User: Which surface does this nanobody cover on its target, a bacterial transposase IS200-like domain-containing protein?

Target sequence: MPSVRISKELASGIYYLTFTVRNWYYIFDRHNRFQILADSLKYCQKNKGVKIYAYVFMINHLHLIASGYDMIGFVRDFKRHTSKEMQNNIIATELGVLRLFDLGNGKYEFWSRTNMPKMIESEEYIIQKINYVHANPVRRQYVKKPEDWMWSSANPDSDIVIEPLVL

Starting nanobody: EVQLVESGGGTVQPGGSLRLSCEVSGTIFSFYAMGWDRQAPGKQRELVATIYSNGRTKYADSVKGRFAISRDKDKNTVYLEMNNLKPEDTAVYYCDVLYRSRVDGGLLSSWGQGTQVTVSS

Expert: It covers mainly a helical stretch around the target's Leu95, Leu98, Arg99 and Leu100, plus nearby residues such as Tyr25 and Asp102, using both its framework and its CDR loops. Numbering is sequential along each chain, with no antibody scheme. All structures and binding outcomes here are computed, and none is measured.

User: What does Asp96Ile do? The binder's Asp96, in CDR3, forms a salt bridge with the target's Arg99.

Expert: Computed binding goes up sharply, making this the running best. Ile96 rests against the target's Gly96, and the binder shifts. Its framework loses some contacts, but its Asp37 takes over the salt bridge to Arg99. The swap probably gives the exposed surface at glycine a nonpolar cover while keeping the arginine paired.

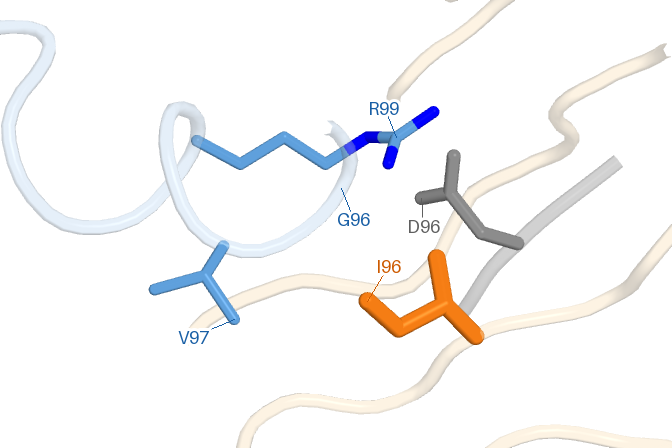
Asp96Ile beside the target's Gly96, Val97 and Arg99, with the old side chain gray, the new one orange and target residues blue. These views use one predicted model apiece and draw its polar contacts as dashes; some don't hold up in repeat predictions, and the text doesn't count them.

User: How about Tyr32Glu + Thr50Ile + Leu98Arg + Arg100Leu? Binder Tyr32 and Leu98 touch the target's Leu100, Thr50 and Leu98 touch its Arg99, and binder Arg100 hydrogen-bonds to its Asn23.

Expert: Computed binding goes far down, and no reliable arrangement emerges. Placing charges against Leu100 and removing Thr50's hydrogen bond to Arg99 could both hurt, but their effects cannot be separated.

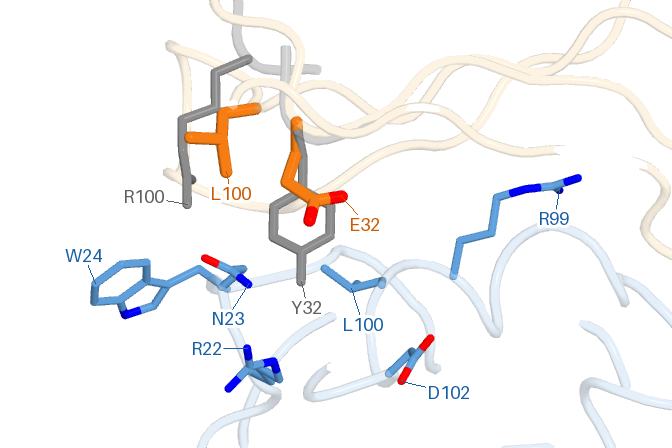
Tyr32Glu and Arg100Leu overlaid on the earlier pose, near the target's Asn23, Arg99 and Leu100.

User: And Leu107Asn? This CDR3 leucine lies against the target's Asn23, Tyr25 and Leu100.

Expert: There is a large drop in computed binding, with no dependable model of the complex. Asparagine is similar in size but polar, which suggests that the tyrosine and leucine need a hydrophobic partner.

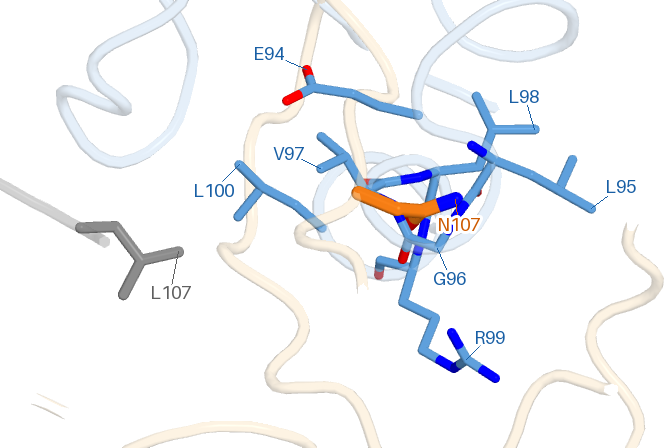
Leu107Asn overlaid on the earlier pose, with the target's Glu94 through Leu100.

User: What happens with Arg100Gln? The binder's Arg100 hydrogen-bonds to the target's Asn23.

Expert: Computed binding goes up, and this mutant becomes the running best. Gln100 makes no lasting contact, but the binder moves: its Tyr32 meets the target's Tyr25, while its Leu47 and Tyr52 engage Arg99. Some backbone hydrogen bonds disappear. The gain may come from the repositioning.

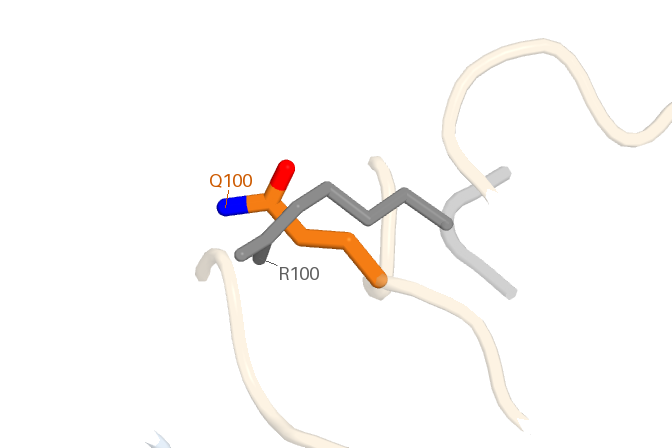
Arg100Gln with the old binder overlaid on the new pose, and no target residue close enough to draw.

User: What about Lys58Ser + Leu98Ile + Gln100Arg + Gly105Glu? Binder Lys58 hydrogen-bonds to the backbone of the target's Asp102 and Leu103, and Leu98 touches its Gly96, Val97, Arg99 and Leu100. Gln100 is free, and Gly105 grazes the target's Tyr26.

Expert: Computed binding goes up, so these mutations all enter the running best. Glu105 lies against the target's Tyr26 and Tyr142, hydrogen-bonds to Tyr142 and forms a salt bridge with Arg140. Ile98 touches Val97, Arg99 and Leu100, Ser58 only brushes Asp102, and the restored Arg100 has no steady partner. An acid plausibly suits the Arg140 patch, though this mutant cannot assign the credit.

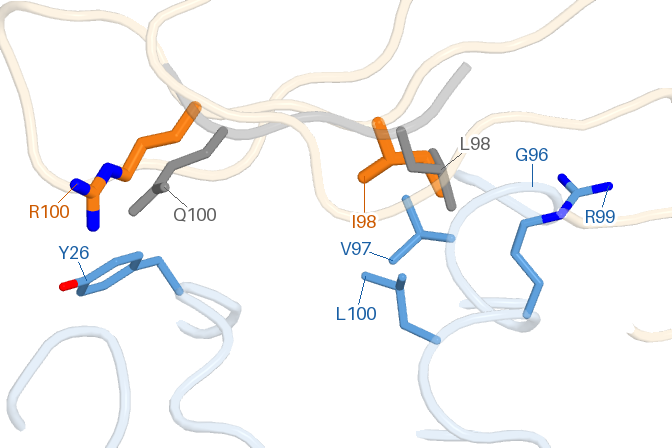
Leu98Ile and Gln100Arg with the target's Tyr26, Val97, Arg99 and Leu100.

User: How does Leu107Ile fare? The binder's Leu107 now nestles among the target's Tyr25, Tyr26, Arg30, Val97 and Leu100.

Expert: It sends computed binding down. Ile107 loses Tyr26 and Arg30, and the framework's backbone hydrogen bonds to the target's Arg99 vanish. Isoleucine branches closer to the backbone than leucine, so shape seems to matter here as well as hydrophobicity.

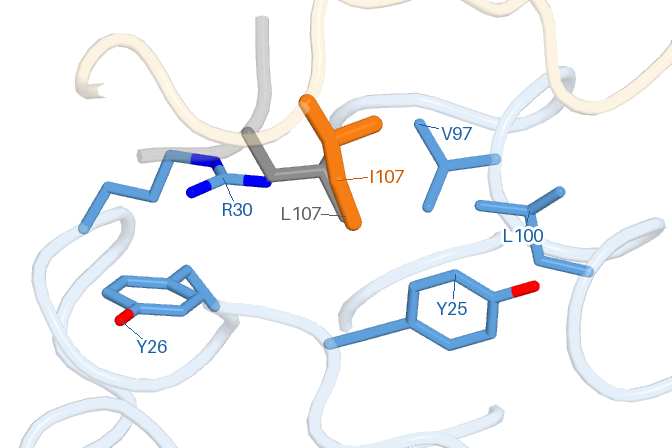
Leu107Ile among the target's Tyr25, Tyr26, Arg30, Val97 and Leu100.

User: And Arg56Ser + Val103Ile + Glu105Gly + Gly106Val? Binder Arg56 hydrogen-bonds to the target's Asp102 backbone but sits near the like-charged Arg22. Val103 is free, Glu105 holds the target's Arg140 and Tyr142, and Gly106 skims its Tyr26.

Expert: Computed binding goes down. Ser56 and Ile103 make no lasting contact, while Gly105 and Val106 only graze the target's Tyr26 and Asp29, respectively. Losing the polar links of Glu105 and Arg56 probably outweighs any relief from repulsion.

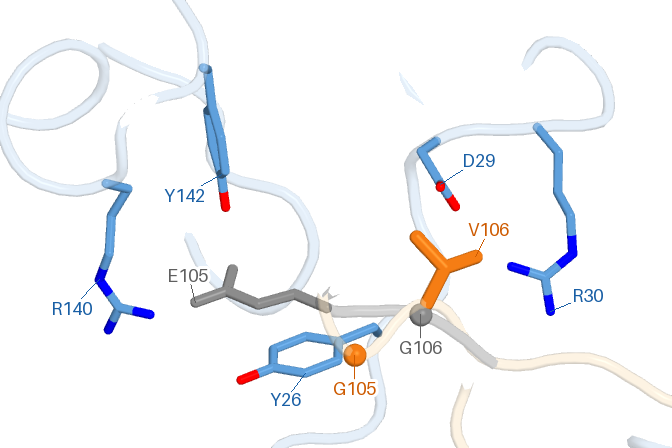
Glu105Gly and Gly106Val near the target's Tyr26, Asp29, Arg140 and Tyr142.

User: What comes of Tyr32Ile + Ile98Asp + Glu105Phe + Leu107Asp? Binder Tyr32 touches the target's Tyr25, Ile98 and Leu107 share its Val97 and Leu100, and Glu105 pairs with its Arg140.

Expert: Down goes computed binding, by a wide margin, and the binder's placement becomes uncertain. The aspartates would bring charge to a hydrophobic surface, and phenylalanine cannot form the salt bridge. Any of these could contribute.

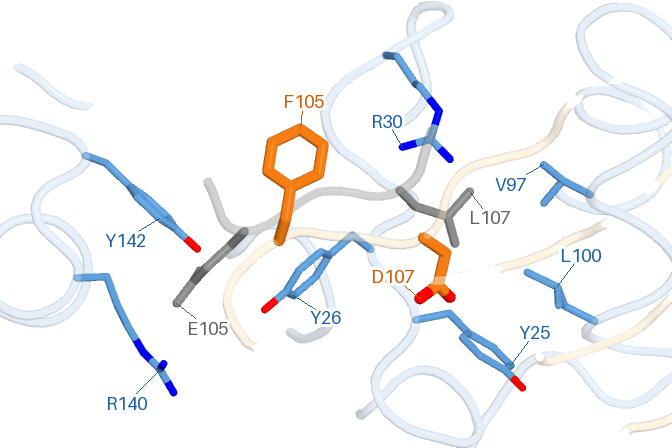
Leu107Asp and Glu105Phe with the target's Tyr25, Tyr26, Leu100, Arg140 and Tyr142.

User: What does Phe31Ile do? The binder's Phe31, in CDR1, has no regular contact with the target.

Expert: Computed binding stays about level, and the running best is unchanged. Ile31 is also clear of the target, which probably explains the tolerance, although binder Ile98 loses touch with the target's Val97.

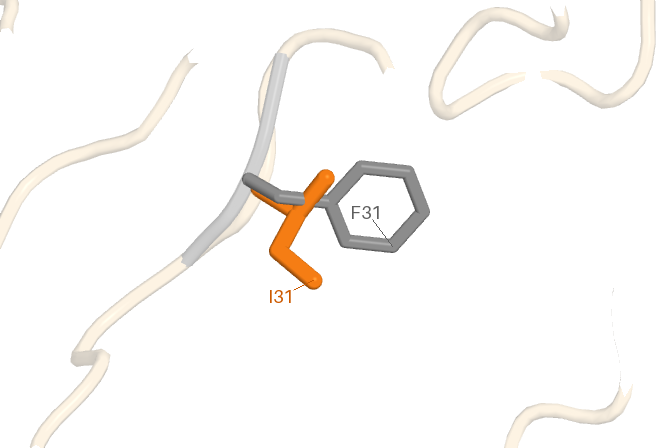
Phe31Ile, with no target residue close enough to draw.

User: How about Ala33Thr + Tyr52His + Ile96Tyr + Ile98Pro? Binder Tyr52 and Ile98 lie against the target's Arg99 and Leu100, Ala33 brushes them, and Ile96 covers its Gly96.

Expert: Computed binding goes steeply down, leaving no trustworthy pose. Tyrosine may crowd Gly96, proline may distort CDR3, and histidine may miss Tyr52's hydrogen bond to the Arg99 backbone. None is tested alone.

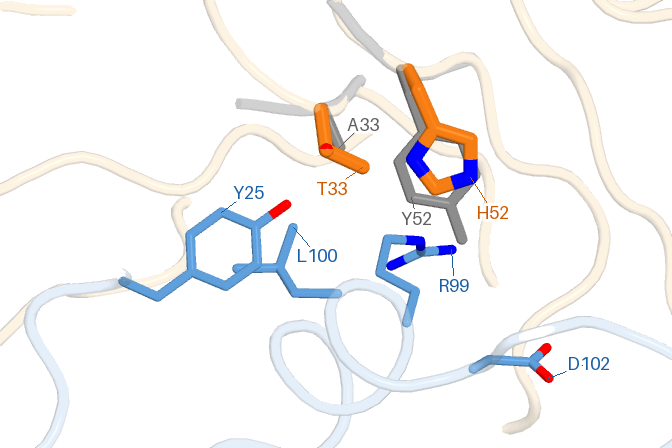
Tyr52His and Ala33Thr overlaid on the earlier pose, near the target's Tyr25, Arg99 and Leu100.

User: And Thr50Gln + Tyr52Leu + Ile96Val + Arg100Ile? Binder Thr50 and Tyr52 both hydrogen-bond to the target's Arg99, Ile96 meets its Gly96, and Arg100 is free.

Expert: The result is a large fall in computed binding, without a settled complex. Leucine has no hydroxyl and glutamine is longer than threonine, so a disturbed grip on Arg99 is one possible cause.

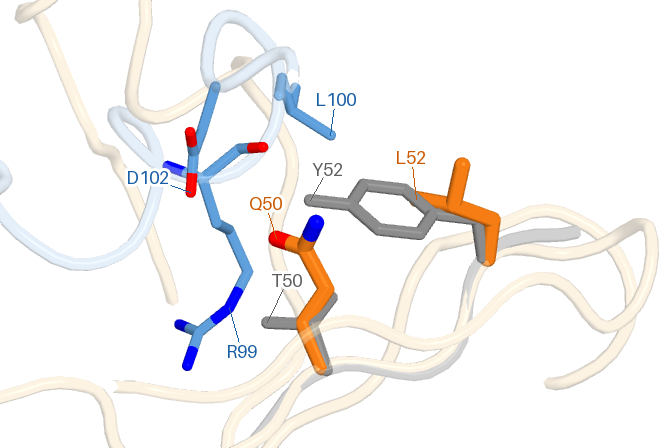
Tyr52Leu and Thr50Gln overlaid on the earlier pose, beside the target's Arg99, Leu100 and Asp102.

User: What about Val103Arg? The binder's Val103, in CDR3, makes no consistent target contact.

Expert: Computed binding goes down. Arg103 finds no partner either, and binder Leu107 loses the target's Leu100. An indirect effect on the loop is possible, but the contacts do not clearly explain the drop.

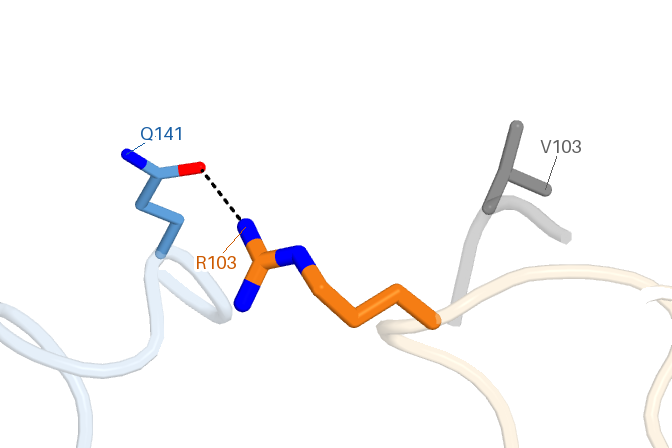
Val103Arg near the target's Gln141, with the old binder overlaid on the new pose.

User: How does Tyr52Val + Ile98Val + Glu105Ala + Leu107Phe fare? Binder Tyr52, Ile98 and Leu107 all touch the target's Leu100, and Glu105 links to its Arg140 and Tyr142.

Expert: It takes computed binding far down, and no convincing binding mode appears. The smaller side chains probably leave gaps and give up polar bonds, while phenylalanine may be too bulky. The blame cannot be divided.

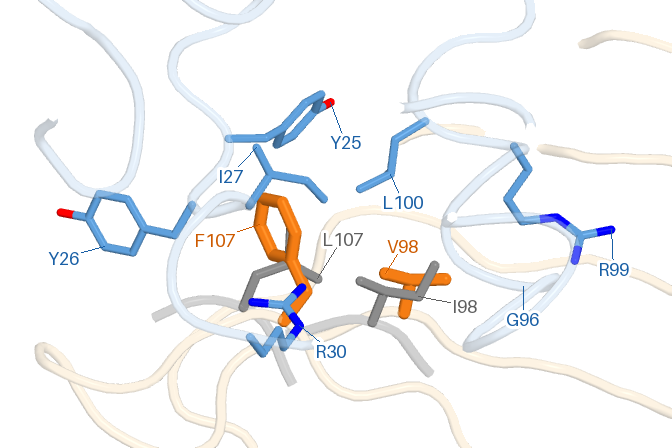
Leu107Phe and Ile98Val with the target's Tyr25, Tyr26, Arg30, Arg99 and Leu100.

User: What happens with Ile98Leu? The binder's Ile98 sits against the target's Val97, Arg99 and Leu100.

Expert: Computed binding goes down sharply. Leu98 keeps Arg99 and Leu100 but loses Val97, and the binder shifts. Despite some new contacts, its Tyr32 leaves the target's Tyr25, and its Leu47 and Tyr52 stop pressing against Arg99. Earlier running bests carry leucine here, so isoleucine's shape appears to matter in combination with the mutations that arrive alongside it.

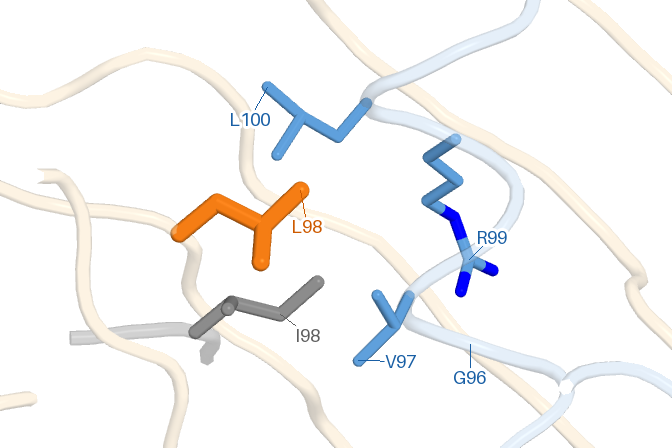
Ile98Leu beside the target's Gly96, Val97, Arg99 and Leu100.

User: And Tyr32His + Ala33Leu + Ile98Glu + Leu107Ala? Binder Tyr32 and Leu107 touch the target's Tyr25, Ala33 skims its Arg99 and Leu100, and Ile98 rests against those and Val97.

Expert: Computed binding goes a long way down, and the complex cannot be modelled reliably. Glutamate against Val97 and Leu100, and a gap left by alanine, are plausible causes, though neither is isolated.

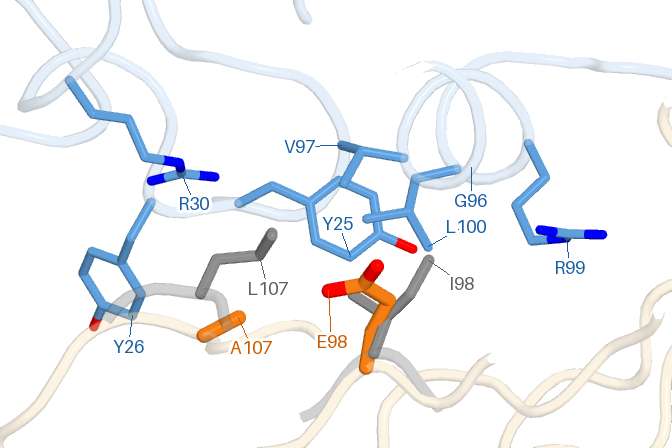
Leu107Ala and Ile98Glu overlaid on the earlier pose, with the target's Tyr25, Tyr26, Val97 and Leu100.

User: Which design is best overall?

Expert: It is the fifth mutant, which differs from the start by Lys58Ser + Asp96Ile + Leu98Ile + Gly105Glu. Its computed binding is far above the start's, and its interface is predicted with confidence.

Final sequence: EVQLVESGGGTVQPGGSLRLSCEVSGTIFSFYAMGWDRQAPGKQRELVATIYSNGRTSYADSVKGRFAISRDKDKNTVYLEMNNLKPEDTAVYYCIVIYRSRVDEGLLSSWGQGTQVTVSS

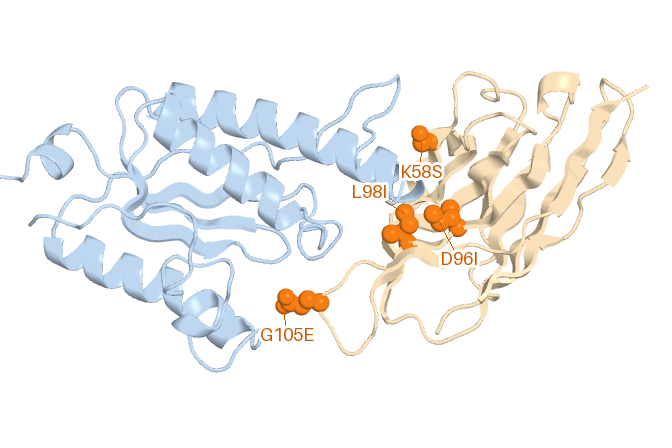
The whole final complex, with the target pale blue, the binder pale orange and side chains that differ from the start as orange spheres.

User: What does this target want from a binder?

Expert: The predictions favor closely fitted hydrophobic side chains in CDR3: isoleucine at binder position 96 over the target's Gly96, isoleucine at 98 against Val97, Arg99 and Leu100, and leucine at 107 among Tyr25, Tyr26, Arg30, Val97 and Leu100. Each has support from a single mutation.

They also favor polar partners for the target's arginines. Binder Asp37, Thr50 and Tyr52 surround Arg99, and Glu105 reaches Arg140 and Tyr142, though none of these is tested alone.

Avoid an acid at binder position 96, a polar residue at 107 and arginine at 103. Charges at 98 also look unfavorable, although they appear only alongside other mutations. In the final design, even exchanging leucine and isoleucine at 98 or 107 lowers computed binding.